Designing a minibinder against an HK97 gp10 family phage protein

The target is an HK97 gp10 family phage protein from Hyphomicrobiales.

Target sequence: MSVQWNGSAVLAKVRQAALQATVRSVEAVLEEGTHLILDTPKSGKIYERRGVTHQASAPGEPPASDTGRLVQSGHAEYDTKAISGTAVWSSEHADPLEHGTKNMEPRPFARQALANKQDEINKGFAEEIAAVLK

Starting binder sequence: MLSLEEFLDMKLLKAAADYIIAQGLKFEFEITDDPIEVIIREAGGFSEEFERYMEEQLEEAVKEYEELAKQ

In silico complex, binder last:
């Protein structure tokens, strides 16, 4: 007797769990990247111009306006067929901050965000797959 | 007693999840420049080998169900 079983539905559930793990992972990296970018200290000199108080970045610190634009540029892109996700920072300020310039030491927020979240990411994949059995 | 379809769904869902976990549940990571990207991708758990494994598990689950139905 030939068995008619809808294997695509079972496989779809497992693939969806892998996709959910991917989504959680990219979100974790984006969140940590934002944290690292915003935690960049501003310790430069305080000065006034036209009655408005300003604080400059110190040598080796990114300008505050650049970090705001950088955070705002962070977004996720997904490829559901390949089960992949990408945390993207599309601001022109991303590469100089990550790798540094001759006048600014590197602050590798993307590499550090991945490193900081790697254990959580690995555990999350196992958790999402196991949740399919509930 | 579960229907054959219910039994197969249960057994094969577990077999699929167990197989993916046994593959080491790896993401592969790549960091690219211009723009700065962190790429996270599933490392080949959904392959032709996985599909063949699932076909084998289906055959075994049907056999198991038939043996249980004799009891």
């Amino acid at each position: 007797m030939s068995v008619q079983w809808n294997g695509s539905a079972v496989l779809a559930k497992v693939r969806q769990a892998a996709l959910q793990a991917t989504v959680r992972s990219v979100e974790a990296v984006l969140e940590e990247g934002t944290h690292l970018i915003l935690d960049t200290p501003k310790s430069g000199k305080i000065y006034e111009r036209r009655g408005v108080t300003h604080q400059a970045s110190a040598p080796g610190e990114p300008p505050a306006s650049d970090t705001g634009r950088l955070v705002q540029s962070g977004h996720a892109e997904y490829d559901t067929k390949a089960i992949s996700g990408t945390a993207v920072w599309s601001s022109e300020h991303a590469d100089p901050l990550e790798h540094g310039t001759k006048n600014m030491e590197p602050r590798p927020f993307a590499r550090q965000a991945l490193a900081n979240k790697q254990d959580e990411i690995n555990k999350g994949f196992a958790e999402e797959i196991a949740a399919v059995l509930k | 007693m579960l229907s054959l379809e219910e039994f197969l769904d249960m057994k094969l869902l577990k077999a699929a999840a167990d197989y993916i976990i046994a593959q080491g549940l790896k993401f592969e990571f790549e960091i690219t420049d211009d723009p700065i990207e962190v790429i996270i991708r599933e490392a080949g758990g959904f392959s032709e080998e996985f599909e063949r494994y699932m076909e084998e598990q289906l055959e075994e689950a049907v056999k198991e169900y038939e043996e249980l139905a004799k009891q």

Every structure and outcome here is a computational prediction, and none has been measured in the lab.

The first candidate carries Leu12→Met/Ile31→Arg. Leu12, in the binder's first helix, rests against the target's Trp5, while Ile31, in a loop, contacts the target's Arg111 and Leu114. The pair scores far above the starting design and becomes the current lead. Met12 stays on Trp5, and Arg31 only grazes the target's His99. The binder's Phe27 also shifts, leaving target residues Ala21, Thr22 and Phe125 for Leu114 and Gln118. Flexible methionine may fit the tryptophan better, or the loop change may let Phe27 settle differently, but the two substitutions cannot be credited separately.

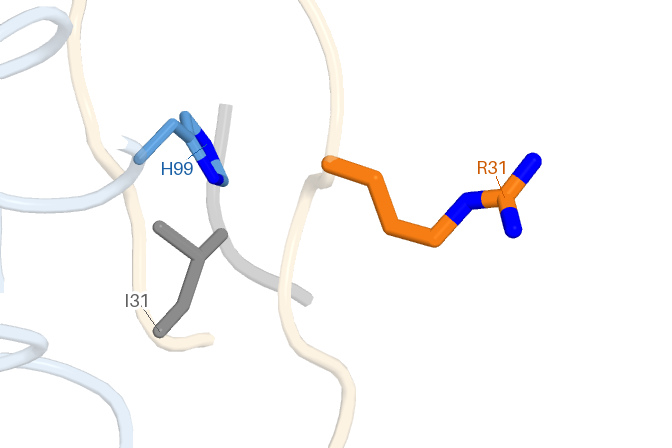
Ile31→Arg beside the target's His99, with the old binder laid onto the new pose, the old side chain in gray, the new one in orange and the target in blue. Dashes in these pictures mark polar contacts in a single prediction; a bond that most other predictions lack is treated as absent in the text.

Phe27→Leu alters the binder's first strand, where the phenylalanine now lies against the target's Leu114, Gln118, Ile121 and Asn122. This candidate scores level with the current lead, which stays in place. Leucine keeps all those contacts except Asn122, suggesting that a smaller hydrophobic side chain can do the ring's job.

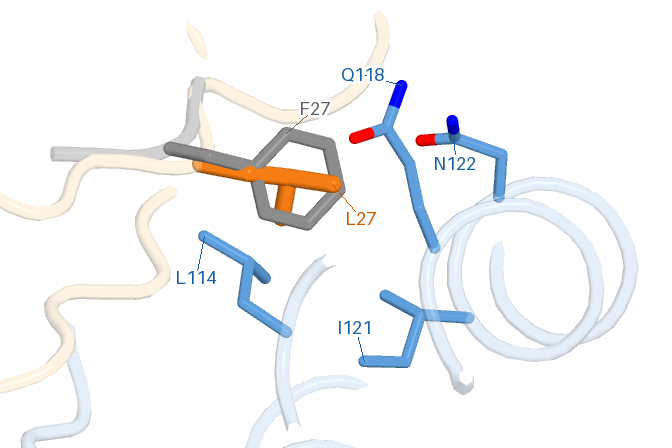
Phe27→Leu with the target's Leu114, Gln118, Ile121 and Asn122.

In the binder's second strand, Arg41→Tyr replaces a residue that touches the target's Ser84. The score is essentially unchanged, and arginine is kept. Tyrosine meets the same serine, so the contact probably does not depend on a positive charge.

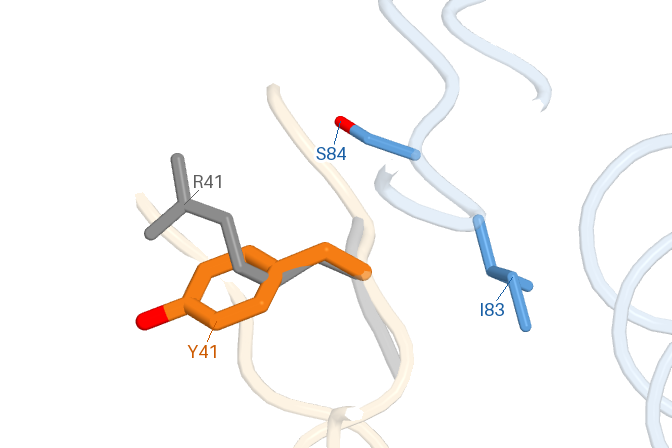
Arg41→Tyr beside the target's Ile83 and Ser84.

Leu58→Ile changes a residue in the binder's second helix that leans on the target's Trp5. It scores on a par with the current lead and is not carried forward. Isoleucine also reaches Trp5, and moving the branch point of the side chain appears to matter little here.

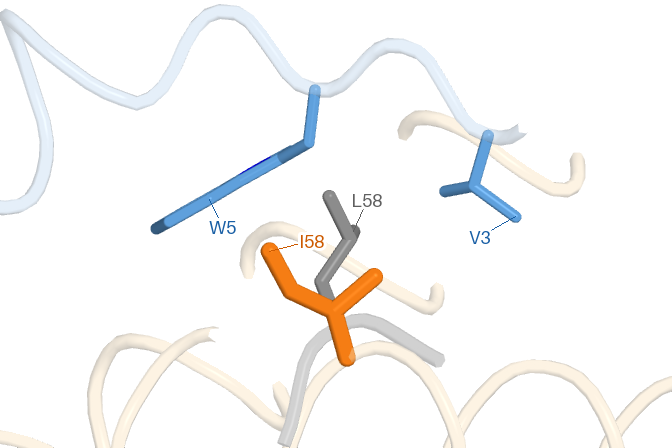
Leu58→Ile with the target's Val3 and Trp5.

The next candidate is Met12→Leu/Lys26→Glu. Met12 sits on the target's Trp5, whereas Lys26, in the binder's first strand, has no lasting contact with the target. The result scores far below the current lead and is dropped. The binder can no longer be placed reliably on the target, so there are no new contacts to interpret. Either losing methionine or reversing the charge at position 26 could be responsible.

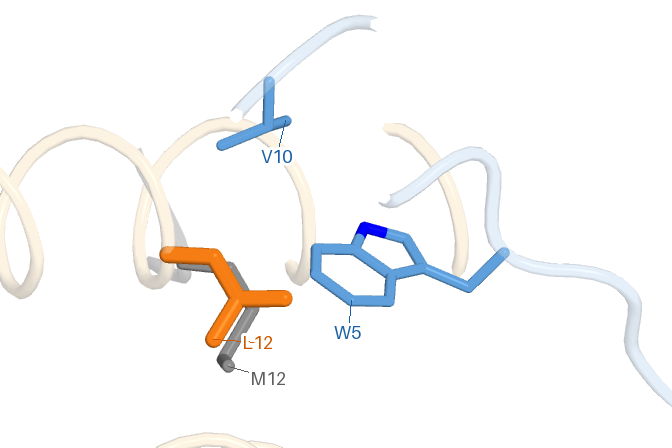
Met12→Leu near the target's Trp5 and Val10, with the variant laid onto the earlier design's pose.

Ile20→Trp/Glu37→Arg changes both a helix and a strand. The binder's Ile20 contacts the target's Val14, Phe125 and Ile129, and its Glu37 lies across the target's Thr86 and Val88, near the similarly charged Glu77. Together they score about the same as the current lead, and neither is kept. Trp20 holds on to Val14 but otherwise turns toward the target's Arg15, Ala18 and Ile83. Arg37 keeps the strand contacts and forms a salt bridge with Glu77, while the binder's Glu42 loses touch with Phe125. Gains and losses may cancel, or each may simply be small.

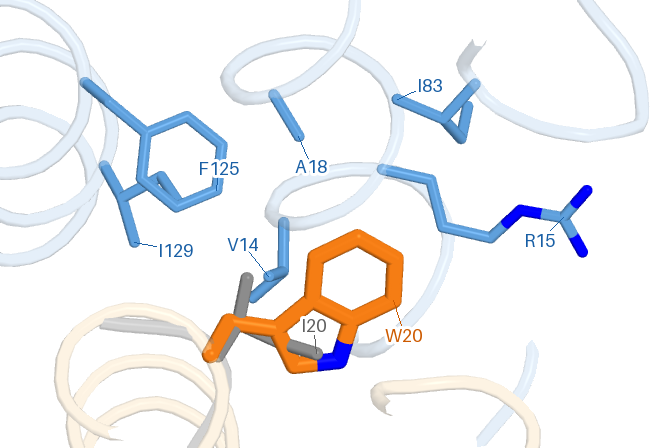
Ile20→Trp among the target's Val14, Arg15, Ala18, Ile83, Phe125 and Ile129.

Glu42→Leu falls in the binder's second strand, where the glutamate touches the target's Ile83 and Phe125 and makes a backbone hydrogen bond with Ile83. This candidate scores above the current lead and takes its place. Leu42 keeps both side-chain contacts and adds the target's Ala18, although the hydrogen bond is lost. These neighbors are nonpolar, so leucine probably suits them better than a carboxylate, which is costly to pull out of water.

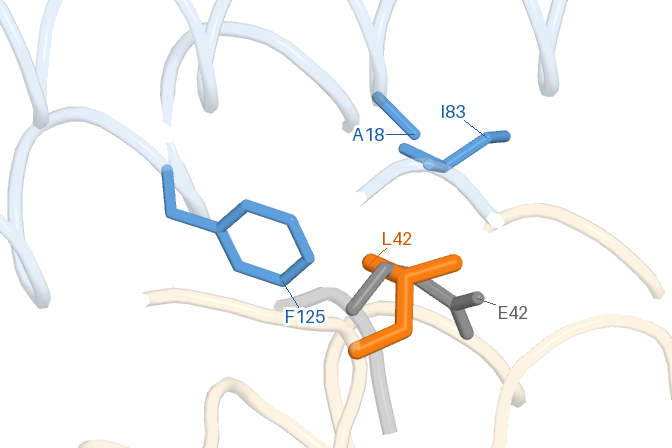
Glu42→Leu with the target's Ala18, Ile83 and Phe125.

Leu42→Val then shortens the side chain that spans the target's Ala18, Ile83 and Phe125. Valine scores below the current lead, so leucine stays. The backbone hydrogen bond with Ile83 returns, but the Ala18 contact disappears. Glutamate and valine both make that bond and both trail leucine, which suggests that filling the space out to Ala18 is worth more.

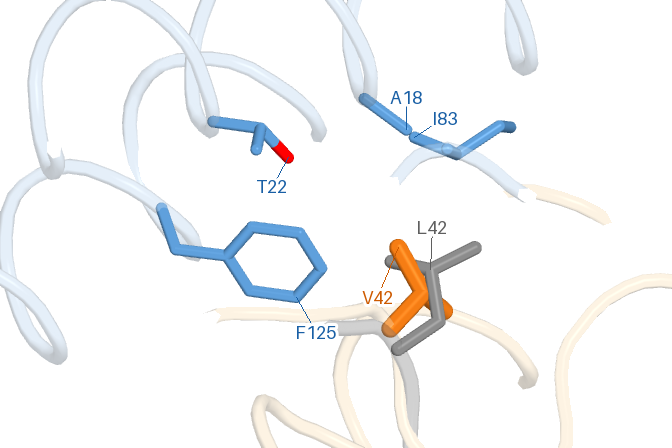
Leu42→Val with the target's Ala18, Thr22, Ile83 and Phe125.

Back in the binder's loop, Arg31→Asn replaces an arginine that rests on the target's His99 in the current lead. The two designs score alike, and arginine remains. Asparagine also contacts His99, so neither the length nor the charge of arginine seems essential.

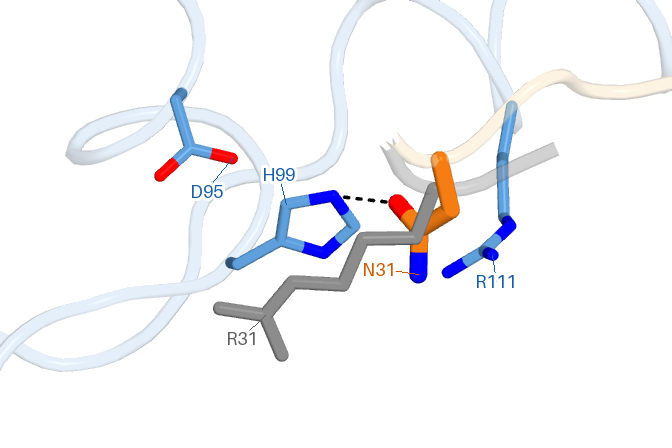
Arg31→Asn near the target's Asp95, His99 and Arg111.

Asp9→Asn removes a charge from the binder's first helix, where the aspartate forms a hydrogen bond with the target's Trp5 and touches its Val10. The candidate scores even with the current lead and is set aside. Asparagine preserves both interactions, as might be expected of a similarly shaped side chain that can still accept a hydrogen bond.

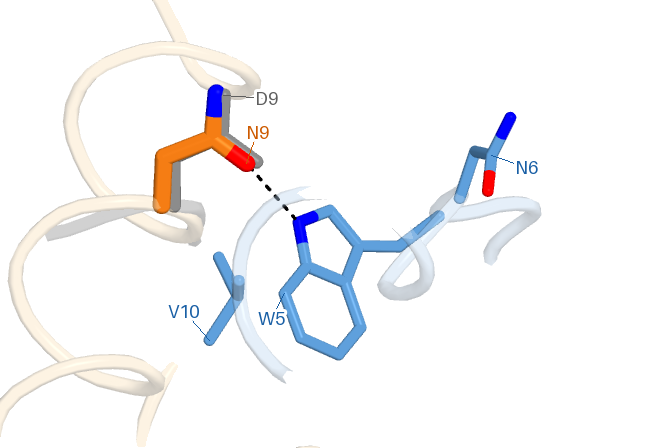
Asp9→Asn with the target's Trp5, Asn6 and Val10.

In the same helix, Leu8→Phe/Leu13→Ala enlarges one side chain and trims another. Leu8 contacts the target's Trp5, and Leu13 nestles among the target's Val10, Lys13, Val132 and Leu133. This combination scores far below the current lead. Phe8 keeps Trp5 and adds the target's Val3, but Ala13 only brushes Val10 and Leu133. The space vacated by Leu13 is a plausible cause, although the ring at position 8 may contribute.

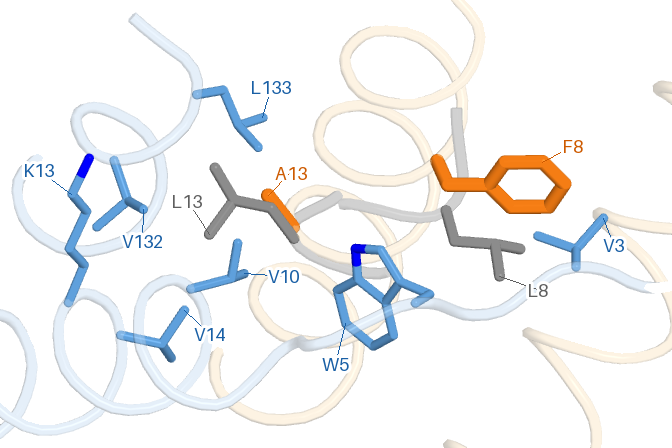
Leu8→Phe/Leu13→Ala with the target's Val3, Trp5, Val10, Lys13, Val14, Val132 and Leu133.

Glu37→Ser replaces the binder glutamate that lies over the target's Thr86 and Val88, close to its Glu77. The score shows no real change, and the current lead stands. Serine makes only faint contact with the target's Thr86, Ala87 and Val88. Relief from charge repulsion may offset the lost packing, or this side chain may contribute little either way.

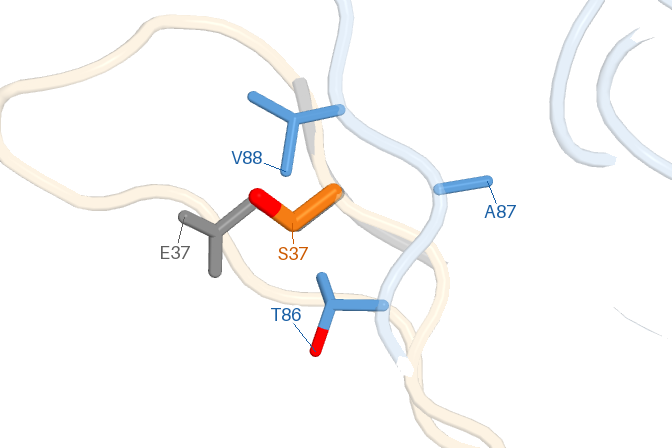
Glu37→Ser beside the target's Thr86, Ala87 and Val88.

Met12→Val/Phe46→Ile changes the methionine on the target's Trp5 along with a loop phenylalanine that contacts the target's Val14, Arg15 and Ile83. The candidate scores far below the current lead. Val12 still touches Trp5, while Ile46 retains just a glancing contact with Arg15. The binder's Leu42 gains a backbone hydrogen bond with Ile83, evidently without making up the difference. Losing the ring's broad surface probably hurts, but valine is also shorter than methionine and less comfortable in a helix, so both substitutions remain suspect.

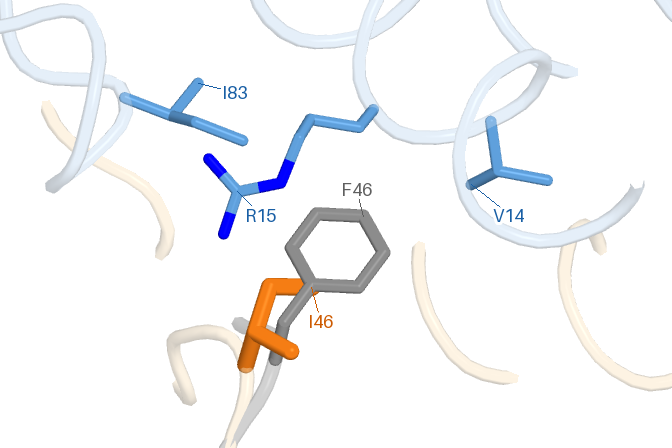
Phe46→Ile with the target's Val14, Arg15 and Ile83.

Leu13→Tyr/Ile20→Met returns to the binder's first helix. Leu13 contacts the target's Val10, Lys13, Val132 and Leu133, and Ile20 meets the target's Val14, Phe125 and Ile129. The pair scores below the current lead and is discarded. Tyr13 loses Leu133, as does the binder's neighboring Lys14, and Met20 only skims the residues that isoleucine sat against. The helix seems to fit less snugly, which either substitution could cause.

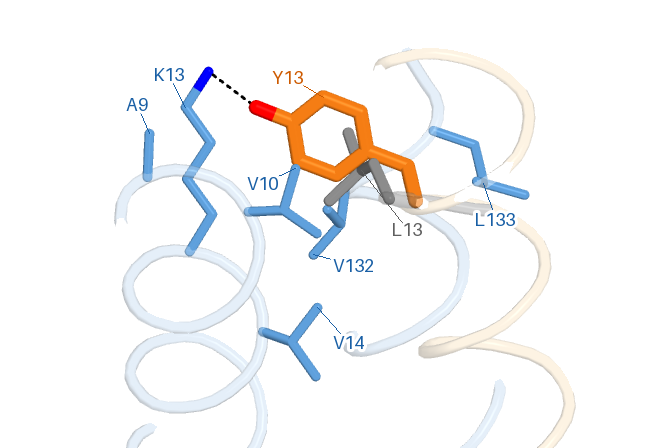
Leu13→Tyr among the target's Ala9, Val10, Lys13, Val14, Val132 and Leu133.

Next comes Lys26→Glu/Val38→Ile. The binder's Lys26 has no regular partner on the target, while its Val38 contacts the target's Val29, Ala110 and Leu114 and pairs with the backbone of Ala87. This candidate scores level with the current lead and is not adopted. Ile38 preserves all of those interactions and Glu26 remains unengaged, though the binder's Phe29 loses Ala110. Since Glu26 is tolerated here, the earlier drop with Met12→Leu/Lys26→Glu more likely involved the loss of methionine, although the surrounding sequences differ.

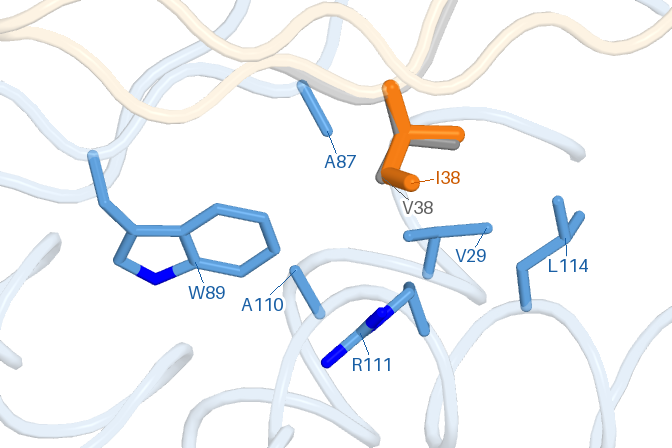
Val38→Ile with the target's Val29, Ala87, Trp89, Ala110, Arg111 and Leu114.

Glu37→Lys reverses the charge of the binder residue that touches the target's Thr86 and Val88 near its Glu77. It scores much like the current lead, so glutamate stays. Lysine keeps the packing and removes the like-charge pairing, while the binder's Phe29 again loses the target's Ala110. With serine, lysine and, in a double substitution, arginine all making little difference, charge at position 37 appears unimportant.

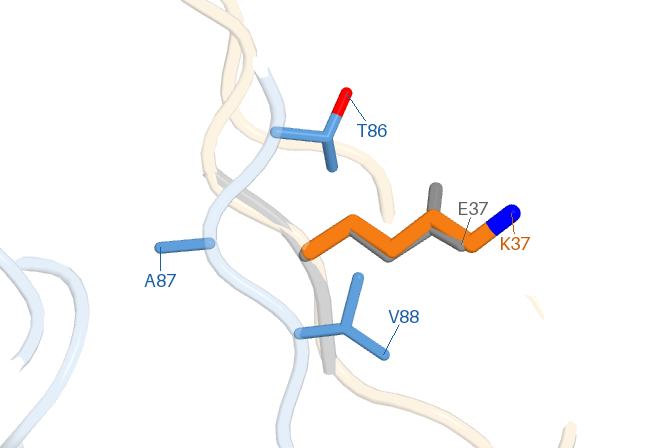
Glu37→Lys beside the target's Thr86, Ala87 and Val88.

Asp34→Ser/Ile36→Lys sits where the binder's loop enters its second strand. Asp34 lightly touches the target's Ser91, Glu92 and Asp95. Ile36 lies against the target's Ala94, Asp95 and Glu98 and shares a backbone hydrogen bond with its Trp89. The candidate scores below the current lead. Lys36 keeps the backbone bond and adds a hydrogen bond to the target's His99 but stops packing against Asp95, and Ser34 remains only loosely engaged. Lysine might seem a good match for this acidic patch, yet isoleucine's compact shape may matter more. An effect of serine on the loop is also possible.

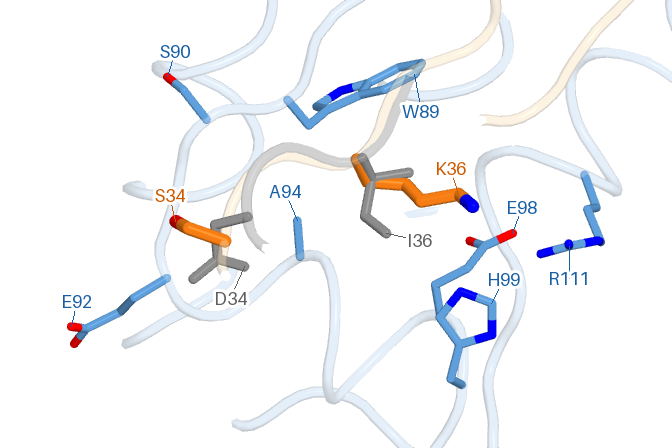
Asp34→Ser/Ile36→Lys with the target's Trp89, Ser90, Glu92, Ala94, Glu98, His99 and Arg111.

Leu8→Tyr/Arg31→Val replaces the leucine on the target's Trp5 and the arginine on the target's His99. This pair scores far below the current lead. Tyr8 contacts the target's Val3 and Trp5, and Val31 moves to the target's Arg111. The binder's Phe27 regains target residues Ala21, Thr22 and Phe125, while its Leu13, Ile20 and Ile21 lose the target's Leu133, Val14 and Ala126, respectively. The arrangement recalls the starting design, hinting that a branched hydrophobic residue at position 31 encourages a less favorable pose. The aromatic ring at position 8 could also be disturbing the helix.

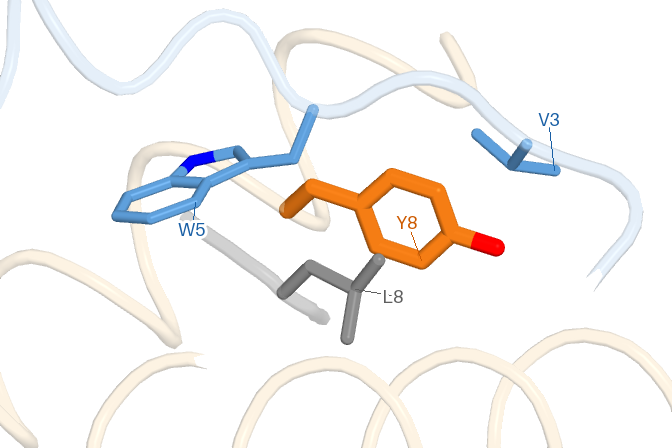
Leu8→Tyr with the target's Val3 and Trp5.

The best design overall carries Leu12→Met/Ile31→Arg/Glu42→Leu. It scores far above the starting design, and its interface is predicted with confidence.

Final binder sequence: MLSLEEFLDMKMLKAAADYIIAQGLKFEFERTDDPIEVIIRLAGGFSEEFERYMEEQLEEAVKEYEELAKQ

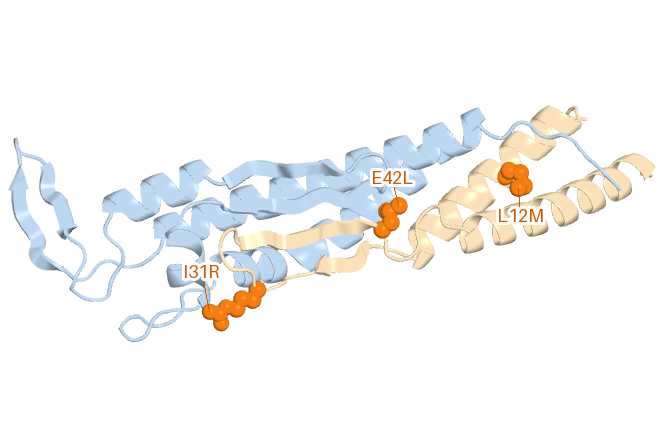
The whole final complex, with the target in pale blue, the binder in pale orange and the side chains that differ from the start as orange spheres.

The predictions favor a binder that pairs a strand with the target's sheet and covers the nearby helices with hydrophobic side chains. Binder residues Ile36, Val38 and Ile40 make backbone hydrogen bonds with the target's Trp89, Ala87 and Gly85. Along that strand, the favored choices are isoleucine at 36, valine or isoleucine at 38 and, most clearly, leucine at 42, which is nonpolar and long enough to reach the target's Ala18.

Elsewhere on the binder, the predictions favor Leu8 and Met12 against the target's Trp5, a well-fitting leucine at 13, a substantial hydrophobic residue such as isoleucine at 20, and phenylalanine at 46, though these preferences all come from paired substitutions. Position 31 does well with polar arginine or asparagine beside the target's His99. Positions 9, 27, 37, 41 and 58 tolerate the replacements tried without benefiting from them.

For predicted binding, the changes to avoid are a charged or shorter side chain at binder position 42 and, less certainly, smaller residues at 12, 13 or 46, aromatic rings at 8 or 13, branched hydrophobic residues at 31 and lysine at 36. Close nonpolar packing appears to count for more against this target than an added hydrogen bond or salt bridge.